# A minibinder against a Sphingomonas Mrp-family ATPase

An arginine stood out on one helix of the target, offering a positive charge beside a patch of hydrophobic side chains and small glycines. That helix, the loop before it and a neighbouring strand formed most of the binding site on an Mrp-family chromosome partitioning ATPase from an unclassified Sphingomonas. All structures and binding outcomes here came from computation, and none was measured.

Target sequence: MRLRTLEPSYRSAGPLPPEAESEAQAPSWGEMDQQSAGAAEPTDALAQATRNLRTMIATARLNDGRAPKAIVLLSAEAEPETALTAFNLAVASARSGWRTLLVDTSNGQAVQPRLFRIEPGAAIAPLRDVADLGAFIQQTAVPDLFLLSVGGADPSNTGGAVDPHRFLQPLIDDFDLLLIDASHTSADCPLSEAAEAAIVVLRQDHSTVSCVGEVIGRLRMQGTPLLGTFLVA

Starting binder, 80 residues: MVRFSLDPEAARALYEKLLKNPEFRKALEEAESDPDAKIRPYEKVETPEGSIRYVVAPVGDEIILIVEYPDGTSKVFILS

This is the structural model for those sequences.
């Protein structure tokens, strides 16, 4: 699907200069997965797994017959592999022609910004009614792939609380795919209840039966459709 | 081309067949009693489109059955 129309006025006012405020963490995290930041070709097995996951998303249908656009990726436990899965899927989706927004919900831990070597501190959107959410969206080095970092809910801010569905709706309208990386926050992420569907990433011989049950149980209570799971070795 | 997928009744039947296997029952009891029990794929089932794999996770009075199809997609069933 080709995009058209959207005016990314925030692109020119976007990311801070690379030398700016934060230097300490990028080399170690980014170096662990540096080759995938520019969407380098993954191994044959990883490429096939990513294609299978894209097929799951592309063929998915909600109960009302619509294809889901806002999809949350959860893990039973906080794992780097789930964040990397979200990263790889976002890159593959953008390269296939989908205008893709990857949403980092790590609340300032900058999981996805580090994978893209983007400074996170100046562009963390508060989880509340924001008049110009576009000002927080950053373009990545991958064409058609954008990143939004979202802060956590502030329990002391009673005037700023917003329905997570209201928060996501303008984003859904502007992109072909929204991938919400909730790997660090699990199903407790407020945005997971507003996602149209979920995928749970599992790690063989690492994810526990009890944690898997808890994640799936929470999705049931929220009413979020579960498209399936993605089992990594 | 033949499409294959389990419906909920077939998924229940698969689970009940697995319960007759002593190794599966032992693994299930360990999973129920040990909160640190790890998930892993169990026995696969042959279909005209190829083999499927499954993961079982007991949660309270329910069983979560995850079925991975030959095309790599999966579906989750909740059995009570």

In the starting design, a binder loop made backbone hydrogen bonds with the target's Asp205, Ser207 and Val209, while binder strands lay against its Gly213, Ile216, Arg220, Leu226 and Thr229. Each trial was made on the baseline, the best design up to that point. Below, edited residues belong to the binder, and the residues they touched belong to the target.

## The target's helix and its surroundings

Trial 1 put histidine in place of Val59, which rested on Gly213 from the binder's second strand, and aspartate in place of Glu62, which formed a salt bridge with Arg220 from the third. Our model estimated that the pair boosted binding, and both edits entered the baseline. His59 reached Glu214 as well as Gly213, while the shorter Asp62 kept the salt bridge. A glycine leaves room on a helix surface, which may have suited the ring, but the edits shared the credit.

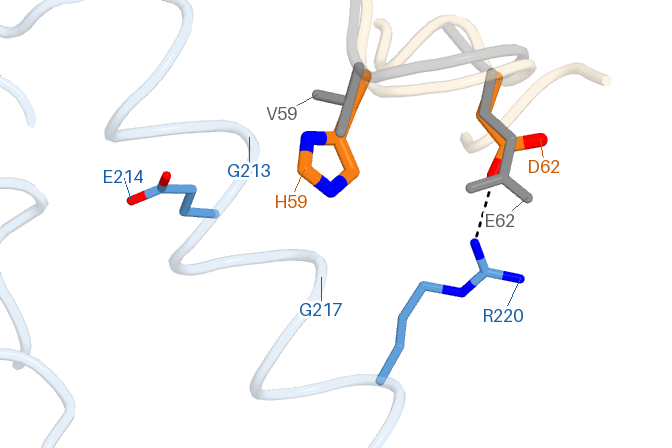
Histidine in place of Val59 and aspartate in place of Glu62 near the target's Gly213, Glu214 and Arg220, with old side chains gray, new ones orange and target residues blue. Each close-up shows one of several predicted models, with close polar atoms joined by dashes; the text follows the consensus of the predictions, so the two can differ.

Trial 2 put isoleucine in place of Arg40, a loop residue that only grazed Gln204 and Asp205. The prediction was a large regression from the baseline. The model found no reliable placement for the binder. So light a contact hardly explained this, though a positive charge near Asp205 may have mattered.

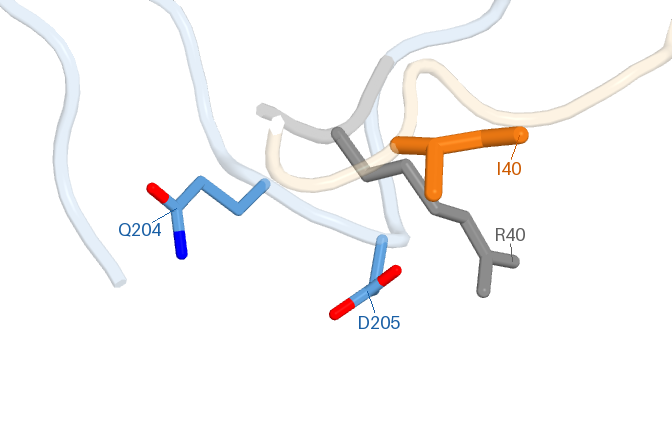
Isoleucine in place of Arg40, with the target's Gln204 and Asp205.

Trial 3 put tryptophan in place of Ile39 and aspartate in place of Arg53. From the loop, Ile39 hydrogen-bonded through its backbone to Asp205 and Ser207 and lay against Ser207, Val209 and Val212; Arg53, on the second strand, brushed Gln204 and Leu231. Introducing both sharply lowered predicted affinity. Trp39 kept the backbone bonds and reached Leu202, Gln204 and Leu231 but left Val209, and Asp53 had no lasting partner. The binder's Pro41 also lost Leu231, and its His59 lost Glu214. The bulky ring may have crowded the interface, though the charge reversal could also have been responsible.

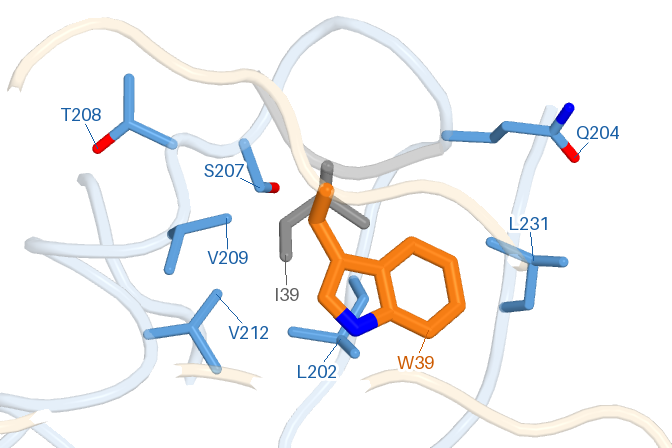
Tryptophan in place of Ile39, among the target's Leu202, Gln204, Ser207, Val209, Val212 and Leu231.

Trial 4 put glutamine in place of Ile66, which sat against Thr229 from the third strand. The model judged this probably a much worse binder and could not position it with confidence. A polar amide likely fitted poorly in these largely hydrophobic surroundings.

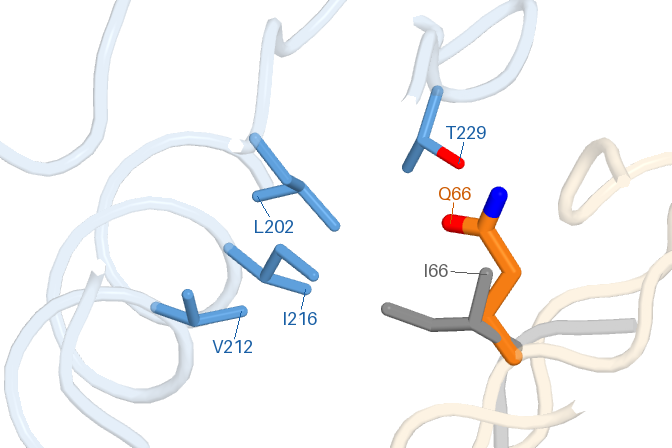
Glutamine in place of Ile66, laid onto the earlier design's pose, with the target's Leu202, Val212, Ile216 and Thr229.

Trial 5 put lysine in place of Arg40, the residue skimming Gln204 and Asp205. Our model estimated that binding was about unchanged, and arginine stayed. Lys40 touched the same pair just as lightly, and the binder's Val76 gained contact with Ile216. Set beside the isoleucine result, this suggested that the position needed a long, positively charged side chain.

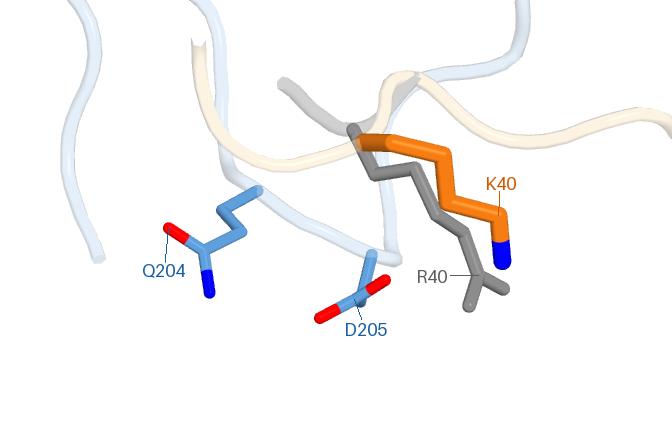
Lysine in place of Arg40, with the target's Gln204 and Asp205.

Trial 6 put lysine in place of Glu32, a second-helix residue with no consistent target contact, and valine in place of His59, which covered Gly213 and Glu214. The result was a predicted step down from the baseline. Lys32 found no partner and Val59 gave up Glu214, although the binder's Ser74 settled against Thr229. This fitted a useful role for histidine, without excluding a cost from the lysine.

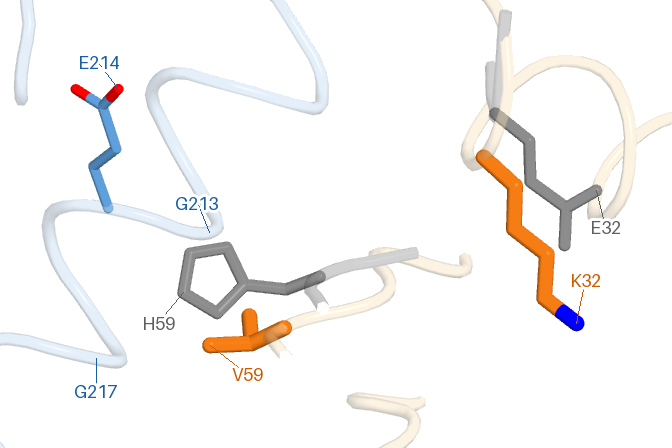
Valine in place of His59 and lysine in place of Glu32, with the target's Gly213, Glu214 and Gly217.

## The patch around Val209 and Val212

Trial 7 put isoleucine in place of Ala57, a second-strand residue that scarcely reached Val209. Introducing it raised predicted affinity, and it joined the baseline. The binder shifted, and Ile57 nestled against both Val209 and Val212. The larger side chain probably filled hydrophobic space that alanine had left open, and its branching near the backbone suited a strand.

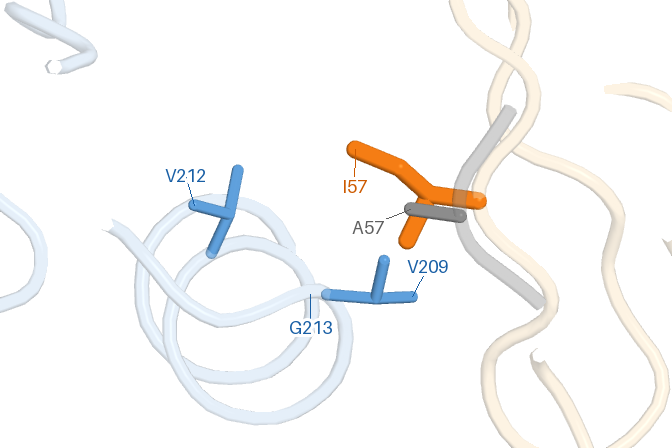
Isoleucine in place of Ala57, with the target's Val209, Val212 and Gly213.

Trial 8 put methionine in place of Ile57, which lay on those two valines, and leucine in place of Ile66, which lay on Thr229. This was probably a much worse binder, according to the model. Both residues kept their partners, and as the binder moved, its Pro35 gained a backbone-to-backbone bond with Ser210 and its Ile39 met Thr208. The contacts did not explain the loss; perhaps one or both strands needed isoleucine's shape.

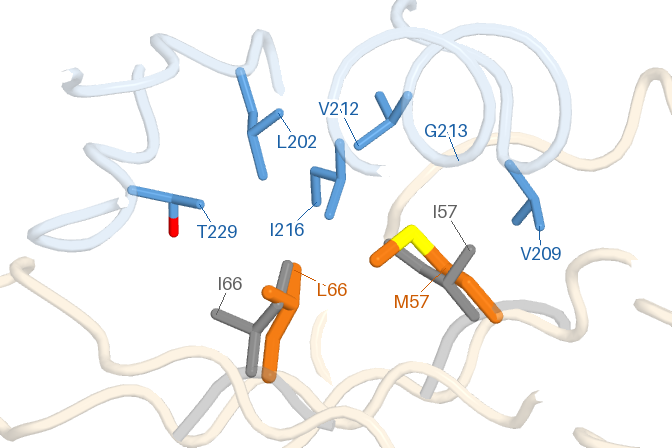
Methionine in place of Ile57 and leucine in place of Ile66, with the target's Val209, Val212, Ile216 and Thr229.

Trial 9 put asparagine in place of His59, which now hydrogen-bonded to the Gly213 backbone besides touching Gly213 and Glu214. It also put tyrosine in place of Ser74, a fourth-strand residue hydrogen-bonded to the Thr229 backbone. Our model estimated that the pair greatly diminished binding. Asn59 only brushed Gly213 and Gly217, while Tyr74 leaned on Thr229 and Leu231. In the shifted complex, the binder's Val2 met Leu227, its Phe4 met Leu226, and its Pro35 bonded backbone to backbone with Ser210. These gains apparently could not offset the loss of both side-chain hydrogen bonds.

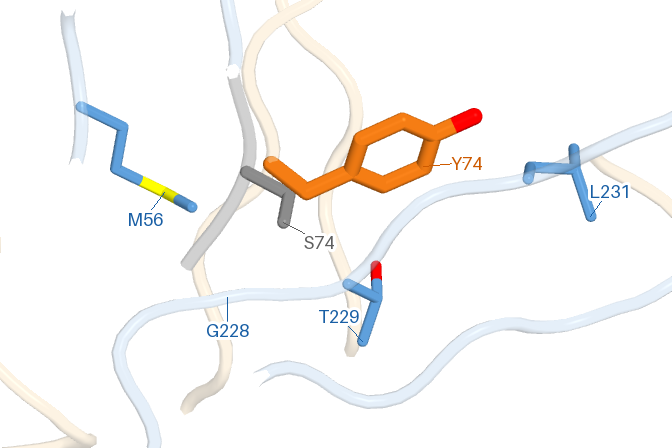
Tyrosine in place of Ser74, with the target's Met56, Gly228, Thr229 and Leu231.

Trial 10 put alanine in place of Pro35, whose backbone bonded to Ser210, and leucine in place of Ile39, the loop's link to Asp205, Ser207, Val209 and Val212. The prediction was a regression from the baseline. The backbone bonds survived and Leu39 added Leu202, but the binder's Lys38 lost Thr208. Removing proline may have loosened the loop, or leucine may have fitted less well.

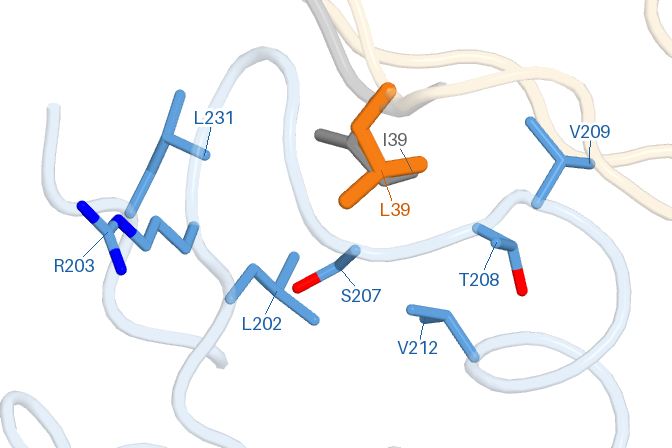
Leucine in place of Ile39, with the target's Leu202, Ser207, Thr208, Val209 and Val212.

## The Leu226 to Leu231 stretch and the binder's loop

Trial 11 edited the fourth strand, with histidine in place of Val76, which touched Leu226, and glutamate in place of Ile78, which lay along Arg220. Introducing them lowered predicted affinity by a wide margin. His76 still met Leu226, and Glu78 added a salt bridge to Arg220. The binder shifted, its His59 trading Glu214 for Gly217. The extra ion pair probably did not repay making two hydrophobic positions polar.

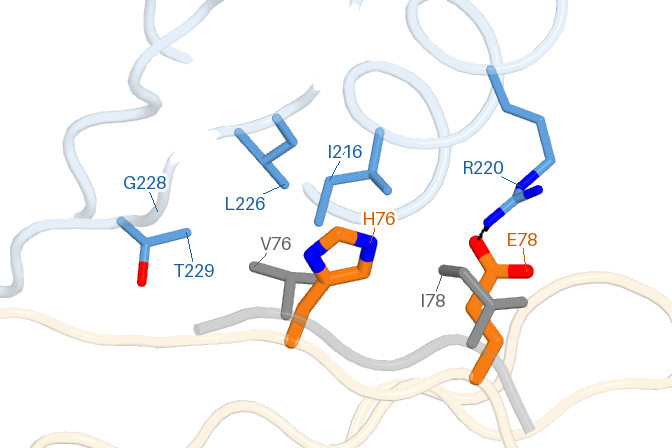
Histidine in place of Val76 and glutamate in place of Ile78, with the target's Ile216, Arg220 and Leu226.

Trial 12, on the same strand, put serine in place of Thr73, which touched the target's Met56, and isoleucine in place of Ser74, the hydrogen-bond partner of Thr229. The model marked this as probably a worse binder. Ser73 had no stable contact, and Ile74, lacking a hydroxyl, only grazed Thr229. The binder moved, its Pro35 gaining a backbone-to-backbone bond with Ser210 and its Ile39 reaching Thr208. Either lost interaction could have explained the decline.

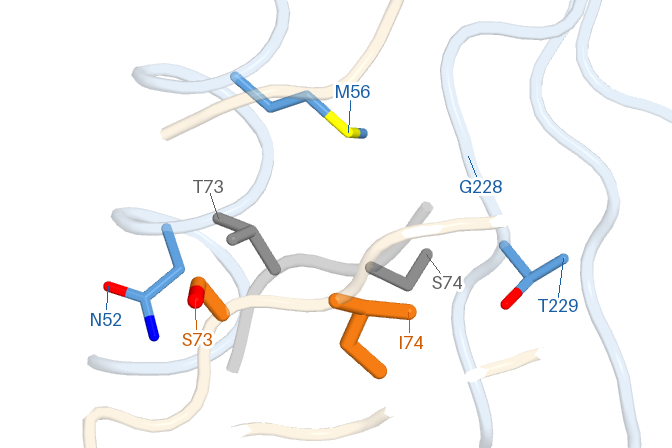
Isoleucine in place of Ser74 and serine in place of Thr73, with the target's Asn52, Met56 and Thr229.

Trial 13 put alanine in place of Val76, the neighbour of Leu226. Our model estimated that this diminished binding. Ala76 still touched Leu226 but presumably buried less hydrophobic surface.

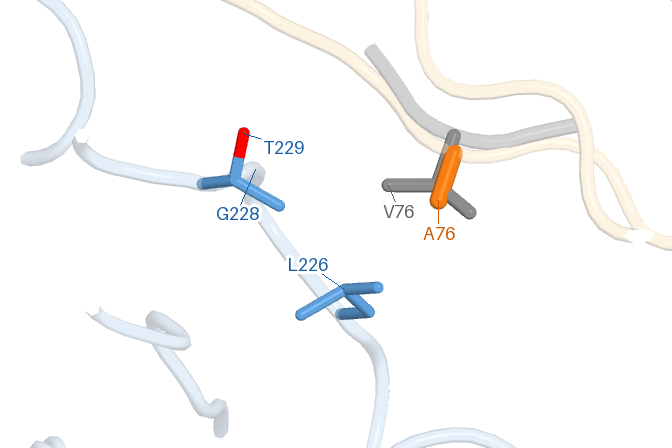
Alanine in place of Val76, with the target's Leu226, Gly228 and Thr229.

Trial 14 put leucine in place of Ala37, a loop residue bonded backbone to backbone with Val209, and isoleucine in place of Val55, a second-strand residue without a regular target partner. The prediction was an improvement on the baseline, and both edits were kept. Leu37 preserved the bond and added side-chain contact with Val209, while Ile55 lightly touched Leu231. Fuller cover of Val209 was a plausible reason, but neither edit was tested alone.

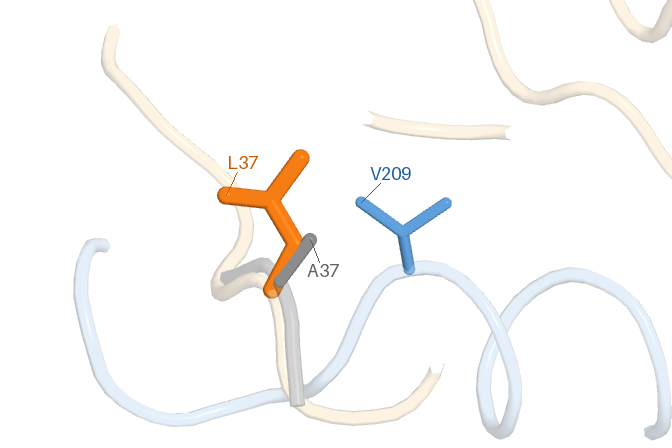
Leucine in place of Ala37, with the target's Val209.

Trial 15 put phenylalanine in place of Ser74, whose hydroxyl bonded to the Thr229 backbone. Introducing it lowered predicted affinity, so serine stayed. Phe74 rested on Leu231 without that bond. Tyrosine and isoleucine had lost it too, and this single edit pointed most directly to the value of a small hydrogen-bonding side chain here.

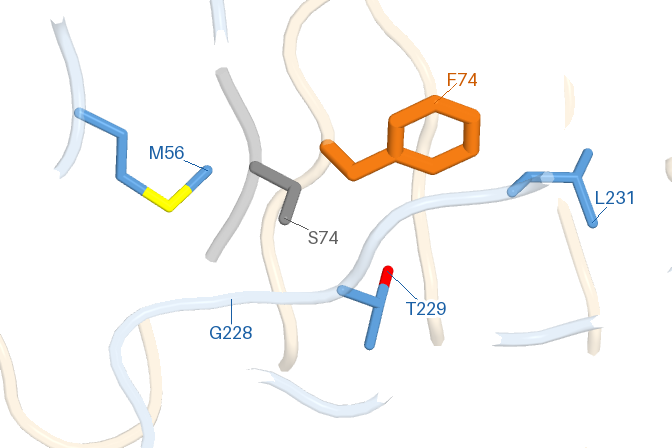
Phenylalanine in place of Ser74, with the target's Gly228, Thr229 and Leu231.

## The whole interface

The best design came from trial 14 and carried Leu37, Ile55, Ile57, His59 and Asp62. It was predicted to bind far better than the starting design, with a confidently modelled interface.

Final binder: MVRFSLDPEAARALYEKLLKNPEFRKALEEAESDPDLKIRPYEKVETPEGSIRYIVIPHGDDIILIVEYPDGTSKVFILS

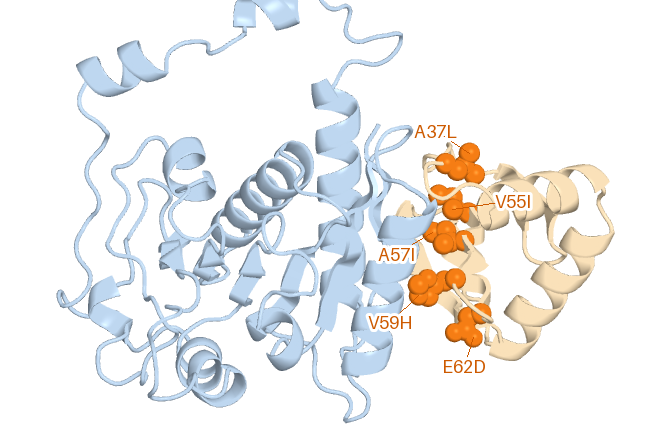
The whole final complex, with the target pale blue, the binder pale orange and side chains that differ from the start as orange spheres.

The predictions favored a binder loop that bonded to the target's backbone at Asp205, Ser207 and Val209, with the binder's Leu37, Ile39 and Ile57 covering the patch at the target's Val209 and Val212. They also favored branched hydrophobic residues along the strands: the binder's Ile66 at the target's Thr229, and its Val76 at Leu226. Its Ile64 on the target's Ile216 was never varied.

Among polar binder residues, the favored set was histidine at 59 over the target's Gly213 and Glu214, an acid at 62 facing Arg220, serine at 74 for the Thr229 backbone, and arginine or lysine at 40.

Single edits argued against isoleucine at binder position 40, glutamine at 66, alanine at 76 and phenylalanine at 74. Paired edits cautioned, less conclusively, against replacing Ile39, Ile57 or Ile78. Added contacts, even a salt bridge, did not reliably improve predicted binding; the model preferred snug hydrophobic packing that left the existing hydrogen bonds intact.